# Mutating a minibinder against a MepB domain-containing protein

The target was a MepB domain-containing protein from Bacteroidota.

Target sequence: MNDTNSFLYVKKRVYDECALHFSSLQMGEESREYGACTFRVNSFLVIGRDGKQTPKKSGQFVTIWKRVDSGPTQPFAATDPFDFFVINSRKGDHFGQFVFPKAALIKHRIISQPSVRGKLGMRVYPPWEVAESKEAMKTQDWQLKFFLHIPERGEVDLQRAKLLYAEPIH

Starting binder sequence: MTREEAFAALLRELFPAVMEFGDDNDEPLYVYAALRHSRDPAERARLIVELRALLAREERRRARARARRARR

Folding the sequences together gives this model.
């Protein structure tokens, strides 16, 4: 069975439940494999992705490239018009969402700045992953500050959801 | 063999090396993913060169680590 877009599931479980207005969903070129899309939450522009499990590695792979007019891939830049980069992650019964404000991607040198070449991808480490290297543990530590657990049954922390999607701190 | 068949064969050749690195160095996988989805010959050529350089650098790093462990 083909999965529906995971952000529509999050709309049902989270956004609709705490007055985060979801609109303007547009599927990206590689949406089937990587969940690539854009949408709005309230007035904020969001770039969406799904994490992808890869063999023999903890955490999940995420593409963070863009294309202009079917051209080559390139990193996103700090000057690109978006407010959040959001990744849904699923493993078995575990599911949740990283809500990264642009400032976090700048701080951790993930997107392009005048003196920084951005990356084409990153690995995310949800709380159910055991990071096995010092570098992965450090990455998980900062990423979990932006993570929302979305349990299949039971309550979502809707106050945390609203705080994560509040005005980004510069 | 067609251009696309040759490209598919190259991807199969590179994949094992890409997947041998631990979770503290994922850059070869990012470049491999971009390469796999590329339809532009100039981009493919550039990414192949970049990927091979990344893999060679990581192999040197692993070889040095093995040598240090052998001395203990």
């Amino acid at each position: 069975m083909n999965d529906t877009n995971s952000f529509l599931y999050v709309k049902k479980r989270v956004y609709d439940e705490c007055a985060l207005h979801f609109s303007s969903l547009q599927m990206g070129e590689e949406s089937r494999e990587y969940g690539a899309c854009t949408f709005r939450v309230n007035s904020f522009l969001v770039i969406g992705r799904d994490g992808k499990q890869t063999p023999k590695k903890s955490g999940q792979f995420v593409t963070i490239w863009k294309r202009v007019d079917s051209g080559p891939t390139q990193p996103f830049a700090a000057t690109d018009p978006f407010d959040f980069f959001v990744i849904n992650s699923r493993k078995g019964d575990h599911f949740g969402q990283f809500v990264f404000p642009k400032a976090a991607l700048i701080k951790h040198r993930i997107i392009s700045q005048p003196s920084v070449r951005g990356k084409l991808g990153m690995r995310v480490y949800p709380p159910w992953e055991v990071a096995e290297s010092k570098e992965a543990m450090k990455t998980q530590d900062w990423q979990l500050k932006f993570f929302l657990h979305i349990p299949e049954r039971g309550e979502v922390d809707l106050q945390r959801a609203k705080l994560l999607y509040a005005e980004p701190i510069h | 063999m067609t251009r696309e068949e040759a490209f598919a064969a190259l991807l199969r050749e590179l994949f094992p090396a890409v997947m041998e690195f631990g979770d503290d160095n994922d850059e070869p996988l990012y470049v491999y993913a971009a390469l796999r989805h590329s339809r532009d010959p100039a981009e493919r050529a550039r990414l192949i060169v970049e990927l091979r350089a990344l893999l060679a650098r990581e192999e040197r790093r692993r070889a040095r680590a093995r040598a240090r462990r052998a001395r203990r």

All structures and changes in binding described here were computed predictions, and none was checked by experiment.

## The second helix and the approach to it

The first candidate changed the binder's tyrosine 30 to valine. In the starting template, this second-helix tyrosine lay against the target's Phe61, Leu120, Gly121 and Met122. The mutation was predicted to improve binding. Valine gave up Met122 but kept the other partners, suggesting that a compact hydrophobic side chain suited this patch better than a large ring. Val30 entered the template.

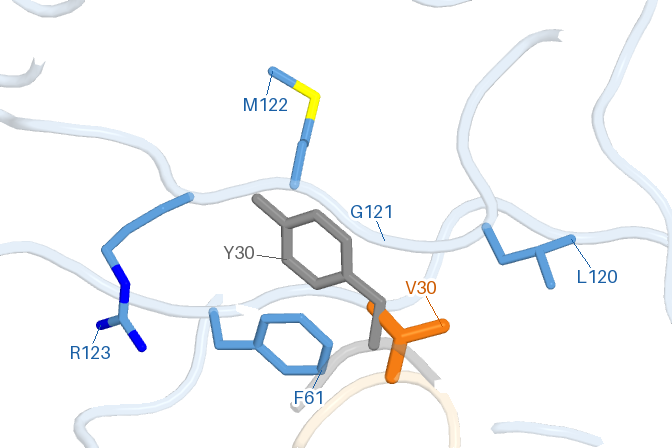
Tyrosine 30 to valine, with the old side chain in gray, the new one in orange, and target residues Phe61, Leu120, Gly121, Met122 and Arg123 in blue. Throughout, dashed lines are the polar contacts of just the one model drawn; the description keeps to bonds found in a majority of the models.

Next came aspartate 26 to phenylalanine. The aspartate formed salt bridges with the target's Lys57 and Arg123 and rested on its Phe61. This exchange was predicted to impair binding severely. No reliable bound arrangement emerged, probably because a bulky, uncharged ring could not replace a carboxylate between positive side chains.

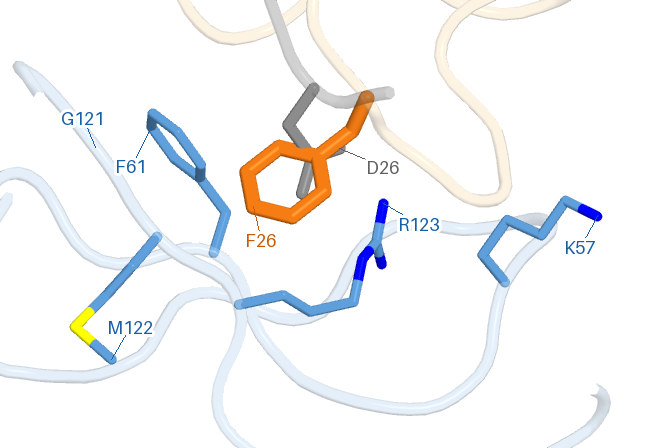
Aspartate 26 to phenylalanine, near target Lys57, Phe61 and Arg123.

The third candidate combined glycine 22 to glutamine, leucine 29 to isoleucine and arginine 36 to asparagine. Gly22 made a backbone hydrogen bond to target Lys57, Leu29 leaned on target Phe61, and Arg36 paired with target Glu33. Together the mutations were predicted to impair binding. Ile29 retained its partner, but Gln22 and Asn36 only grazed theirs, and binder Arg62 came near the similarly charged target Lys56. Poorer polar pairing may have been responsible, although no single mutation could be blamed.

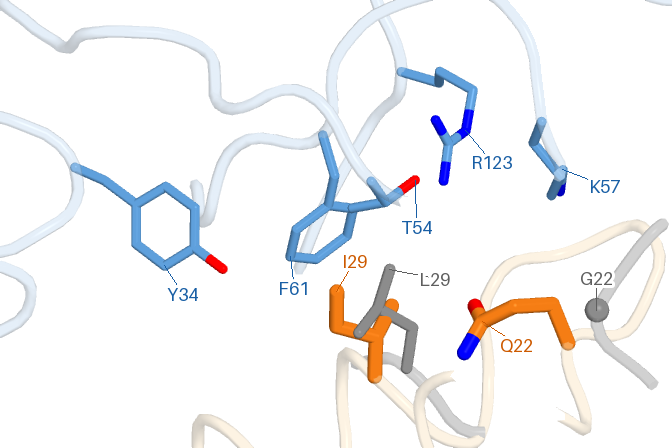
Leucine 29 to isoleucine and glycine 22 to glutamine, with target residues including Lys57 and Phe61.

Another candidate changed methionine 19 to isoleucine, glutamate 20 to arginine and aspartate 24 to isoleucine. On the target, the original residues respectively touched Pro55, formed a salt bridge with Lys56 and hydrogen-bonded to Ser133. Binding was predicted to be impaired, so the template stood. Ile19 still met the proline, but Arg20 found no lasting partner and Ile24 merely brushed target Lys57 and Glu135. Removing acidic groups beside a lysine-rich target loop was a plausible cause.

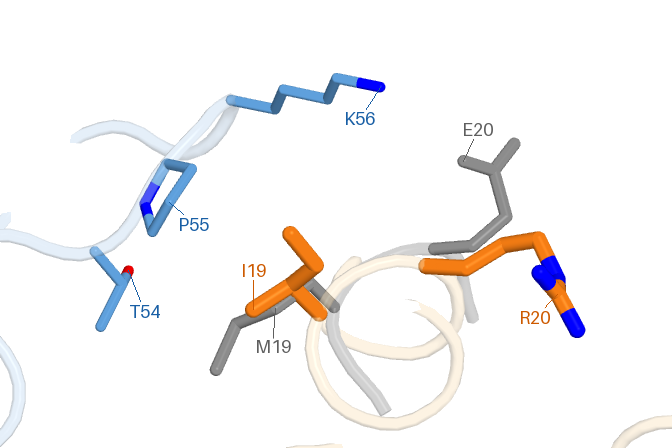
Methionine 19 to isoleucine and glutamate 20 to arginine, beside target Thr54, Pro55 and Lys56.

## The helix face along target Trp65 and Phe61

The fifth candidate changed alanine 33 to lysine and histidine 37 to alanine. Both original residues touched target Trp65, and the histidine also met target Ser31. The pair was predicted to improve binding. Binder Lys33 formed a salt bridge with the target's Glu33, hydrogen-bonded to its Tyr34, and lay along its Tyr34, Thr63 and Trp65. Ala37 stayed against the tryptophan, while binder Glu43 gained a hydrogen bond to the backbone of target Thr73.

Lysine's hydrocarbon stem and charged tip seemed well matched to an aromatic surface bordered by an acid, though neither mutation was tested alone. Both joined Val30 in the template.

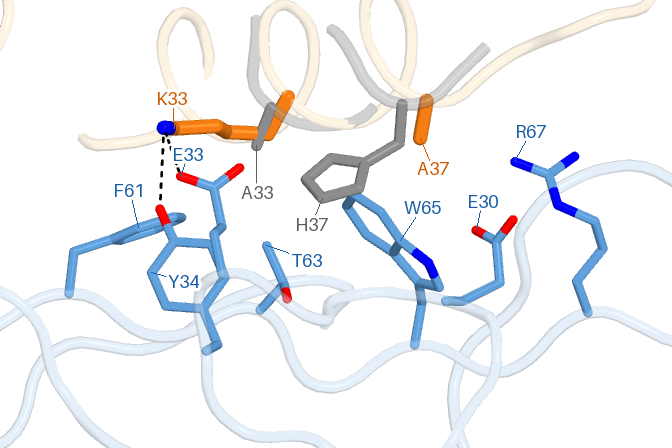
Alanine 33 to lysine and histidine 37 to alanine, with target residues including Glu33, Tyr34, Thr63 and Trp65.

Aspartate 23 to serine was then paired with valine 30 to phenylalanine. Asp23 made a backbone hydrogen bond to target Lys57, and Val30 sat on target Phe61, Leu120 and Gly121. This combination was predicted to impair binding greatly. Ser23 preserved the backbone bond, and Phe30 additionally reached target Lys119 and Met122, but binder Lys33 no longer rested against target Tyr34. As with tyrosine, a ring at position 30 may have made the helix sit less well, although the serine could also have contributed.

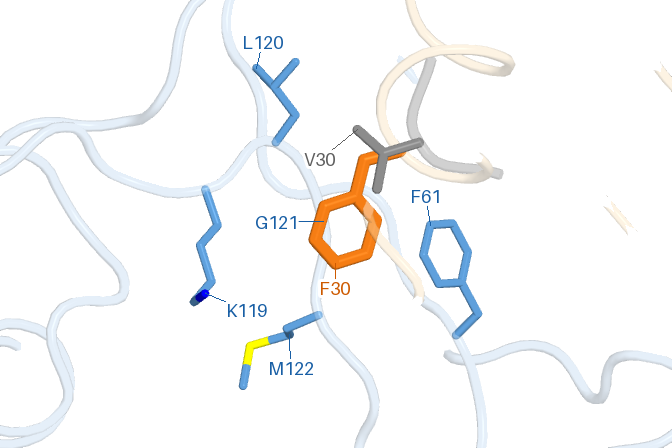
Valine 30 to phenylalanine, with target Phe61 and the stretch from Lys119 to Met122.

The seventh candidate carried methionine 19 to aspartate, glutamate 27 to glutamine and alanine 34 to glutamine. Met19 touched target Pro55, Glu27 had no consistent partner, and Ala34 touched target Trp65. Predicted binding was essentially unchanged, and the template was kept. Asp19 and Gln34 maintained the old contacts, and Gln27 remained unengaged. Gln34 added a hydrogen bond to target Thr73 while binder Ala37 lost touch with the tryptophan, so gains and losses may have cancelled.

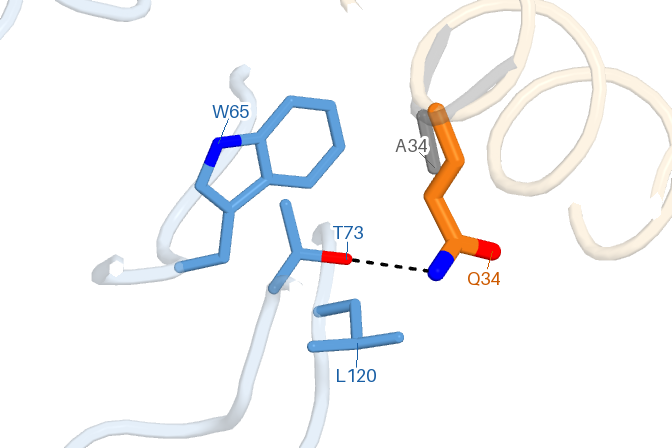
Alanine 34 to glutamine, among target Trp65, Thr73 and Leu120.

## The binder loop and its flanking helices

Glutamate 20 to methionine, aspartate 26 to glutamate and alanine 34 to valine were tried together. In this template, Glu20 only skimmed target Lys56, Asp26 bridged target Lys57 and Arg123 beside Phe61, and Ala34 met target Trp65. The set was predicted to impair binding sharply, and the binder could not be placed with confidence. Glutamate kept the charge at position 26, so its extra length may have spoiled the geometry, but the other mutations remained possible causes.

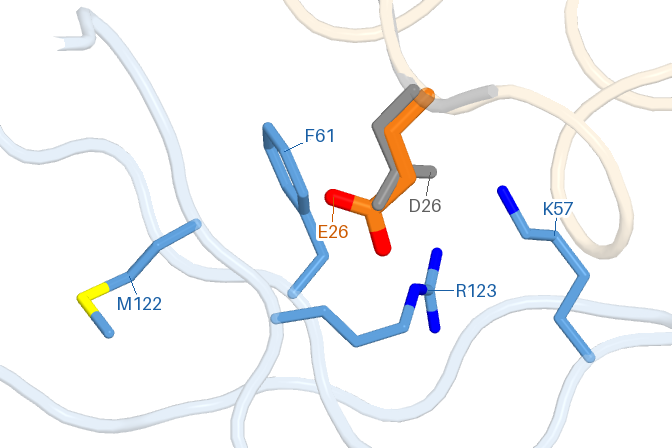
Aspartate 26 to glutamate, with the candidate laid onto the template's pose near target Lys57, Phe61 and Arg123.

The ninth candidate changed only aspartate 23 to proline, at the loop residue whose backbone bonded to target Lys57. A large impairment of binding was predicted. With no dependable model of the complex, contacts could not explain the result. Proline restricts the backbone and lacks an amide hydrogen, which may have unsettled the loop in this particular sequence.

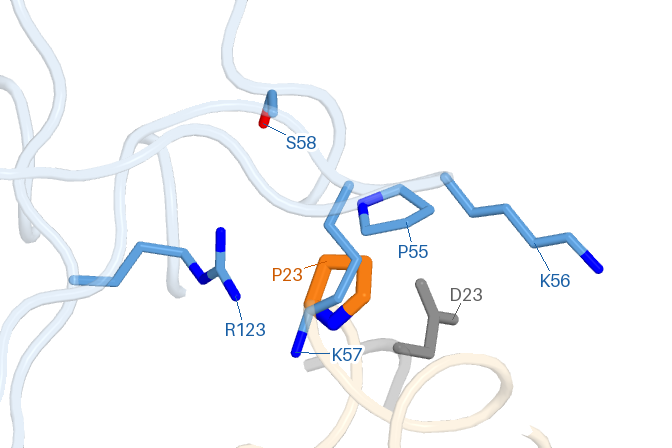
Aspartate 23 to proline, with the candidate overlaid on the template's pose near target Lys56, Lys57 and Ser58.

Methionine 19 to aspartate returned alongside glutamate 58 to glycine. Met19 rested on target Pro55, whereas Glu58, in the binder's third helix, made no persistent target contact. The pair was predicted to leave binding about the same and was not adopted. Asp19 now formed a salt bridge with target Lys56, and Gly58 had no partner. Any benefit was perhaps offset by lost packing of binder Lys33 on target Tyr34 and binder Ala37 on target Trp65.

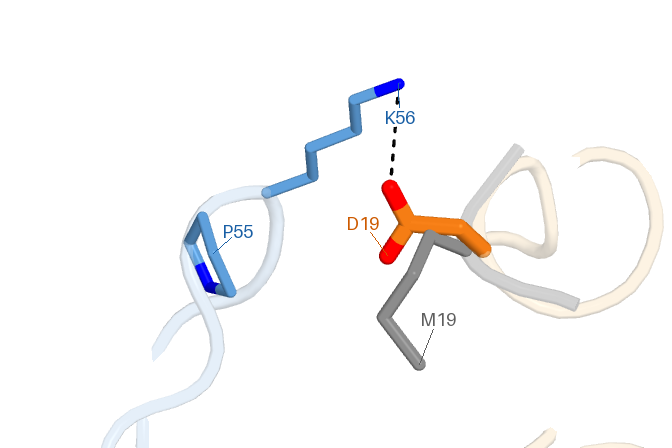
Methionine 19 to aspartate, beside target Pro55 and Lys56.

The eleventh candidate brought together aspartate 23 to serine, aspartate 26 to valine and leucine 29 to isoleucine. Both aspartates engaged target Lys57, Asp26 also paired with target Arg123, and Asp26 and Leu29 lay on target Phe61. These mutations were predicted to impair binding heavily. No convincing complex was obtained. Loss of the Asp26 salt bridges seemed the likeliest reason, given the earlier phenylalanine result at that position.

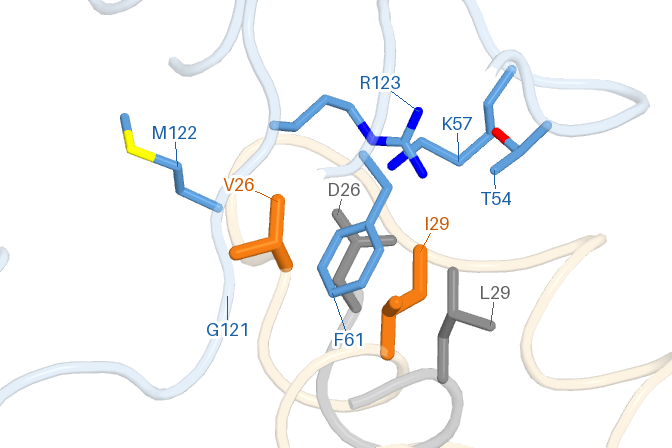
Aspartate 26 to valine and leucine 29 to isoleucine, with target residues including Lys57, Phe61 and Arg123.

Aspartate 23 to proline was next combined with aspartate 24 to serine and alanine 34 to phenylalanine. The original residues respectively bonded to the target's Lys57 through the backbone, hydrogen-bonded to its Ser133 and touched its Trp65. Binding was predicted to be strongly impaired, and the binder's placement was uncertain. An altered loop or crowding at the tryptophan could have been responsible, but the effects could not be separated.

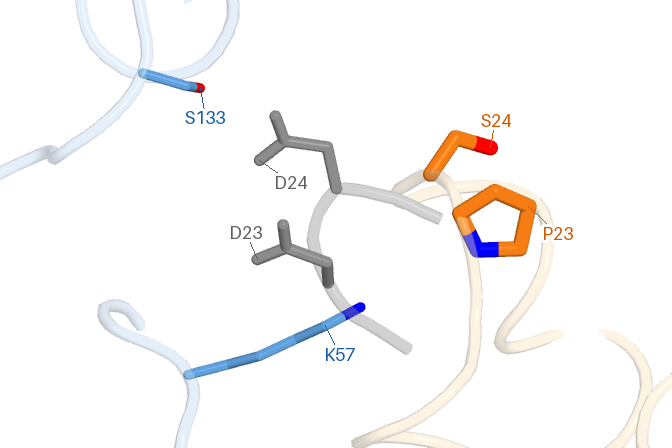
Aspartate 24 to serine and aspartate 23 to proline, near target Lys57 and Ser133.

The thirteenth candidate combined aspartate 23 to proline with arginine 57 to glutamate and glutamate 58 to glycine. Asp23 made its backbone bond to target Lys57, while binder Arg57 and Glu58 had no stable contact with the target. This set was predicted to improve binding, and all three mutations passed into the template.

Pro23 lightly brushed the target's Lys57, Arg123, Tyr125 and Ser133, and binder Glu57 and Gly58 remained unengaged. Binder Asp24 gained contact with target Glu135, while Ala37 lost target Trp65. These small shifts did not explain why the result differed so much from that of proline alone. The third-helix mutations may have acted indirectly, through the binder's charge or shape.

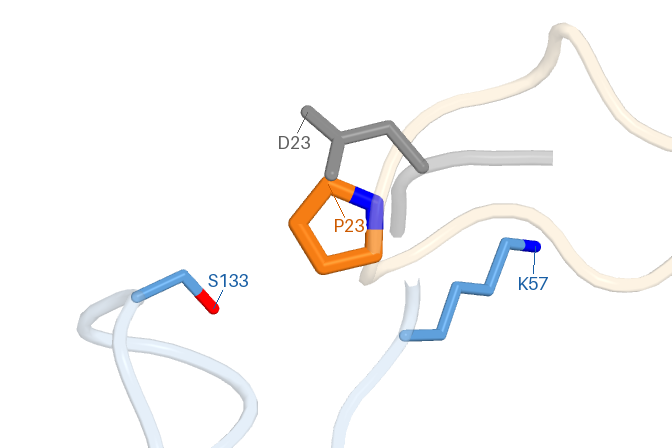
Aspartate 23 to proline, beside target Lys57 and Ser133.

From that template, proline 23 to phenylalanine was tried with asparagine 25 to glutamine. Pro23 had only glancing contacts, including target Lys57, to which Asn25 made a backbone hydrogen bond. The pair was predicted to impair binding severely. Phe23 made a backbone bond to the lysine, but Gln25 scarcely reached it, and binder Asp24 lost target Ser133 and Glu135. That loss at an unchanged residue suggested that the loop had shifted.

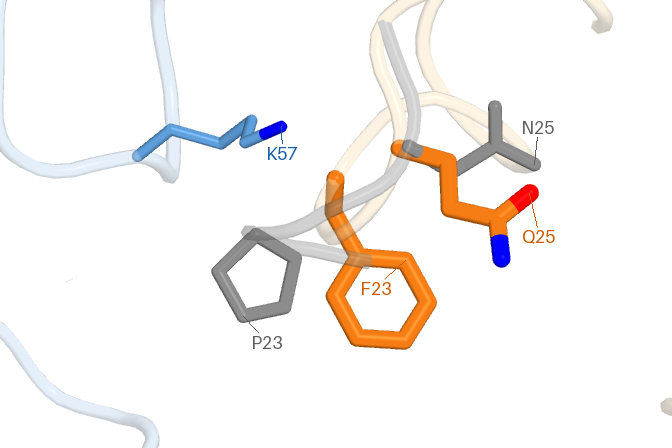
Proline 23 to phenylalanine and asparagine 25 to glutamine near target Lys57, with the template laid onto the candidate's pose.

## The acids facing target Arg123 and Arg67

The fifteenth candidate changed aspartate 26 to serine, replacing the side chain that paired with target Lys57 and Arg123 and rested on target Phe61. On its own, this mutation was predicted to impair binding greatly. Ser26 held no lasting contact, and the binder adopted a different pose. Since a small polar residue and a large aromatic one had both fared poorly, the carboxylate probably helped to position the binder.

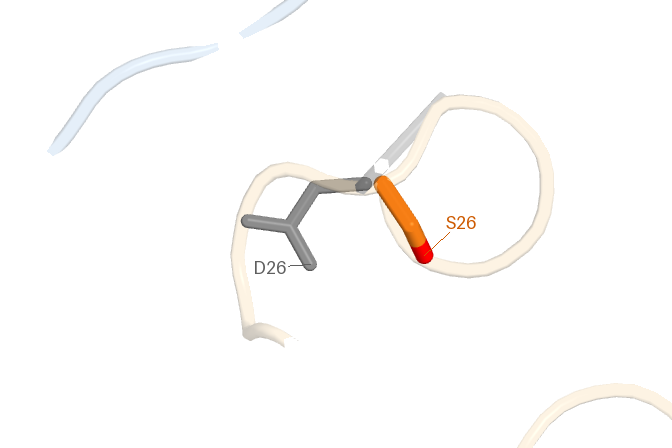
Aspartate 26 to serine, with the template laid onto the candidate's pose and no target residue close enough to draw.

Asparagine 25 to serine was tested with glutamate 43 to glycine. Asn25 bonded through the backbone to target Lys57. Glu43 formed a salt bridge with the target's Arg67, lay against its Pro72 and hydrogen-bonded to the backbone of its Thr73. The mutations were predicted to impair binding.

Ser25 kept the backbone bond, but Gly43 had no partner, and binder Gly22 and Asp24 lost their hydrogen bonds. New contacts from binder Ala37 to target Trp65 and Arg67, and from binder Arg39 to target Glu30, apparently did not compensate. Either mutation could have contributed.

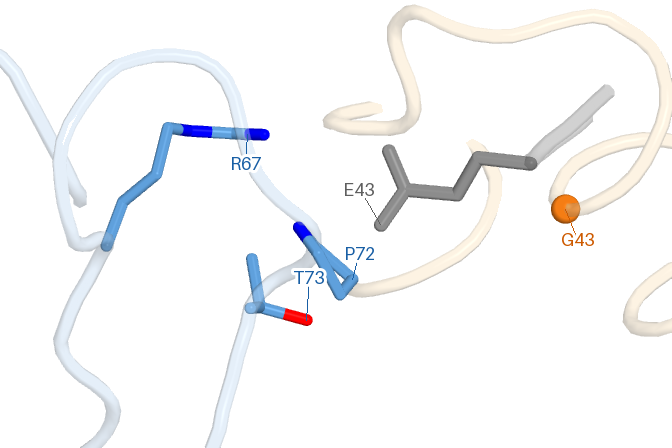
Glutamate 43 to glycine, with target Arg67, Pro72 and Thr73.

## The interface as a whole

The thirteenth candidate was the best overall. It carried Pro23, Val30, Lys33, Ala37, Glu57 and Gly58, had a confidently modelled interface, and was predicted to bind far better than the starting design.

Final binder sequence: MTREEAFAALLRELFPAVMEFGPDNDEPLVVYKALRASRDPAERARLIVELRALLAEGERRRARARARRARR

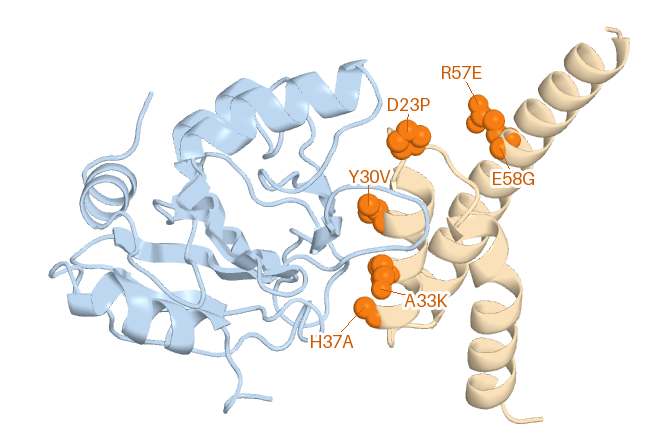
The final complex, with the target in pale blue, the binder in pale orange and side chains that differ from the start as orange spheres.

The predictions most clearly favored aspartate at binder position 26, between target Lys57 and Arg123. Along the same helix, they favored aliphatic residues against target Phe61, with Leu29 retained and a compact valine at 30. Lysine at 33, reaching across target Trp65 to Glu33 and Tyr34, was favored together with alanine at 37. Position 34 accepted alanine or glutamine, and position 19 methionine or aspartate.

Combined mutations also supported, less directly, keeping acids at binder positions 20, 24 and 43, facing target Lys56, Ser133 and Arg67, and preserving the backbone bonds from Gly22 and Asn25 to target Lys57. The predictions argued against replacing Asp26, placing an aromatic ring at 30, or introducing Pro23 without its accompanying third-helix mutations.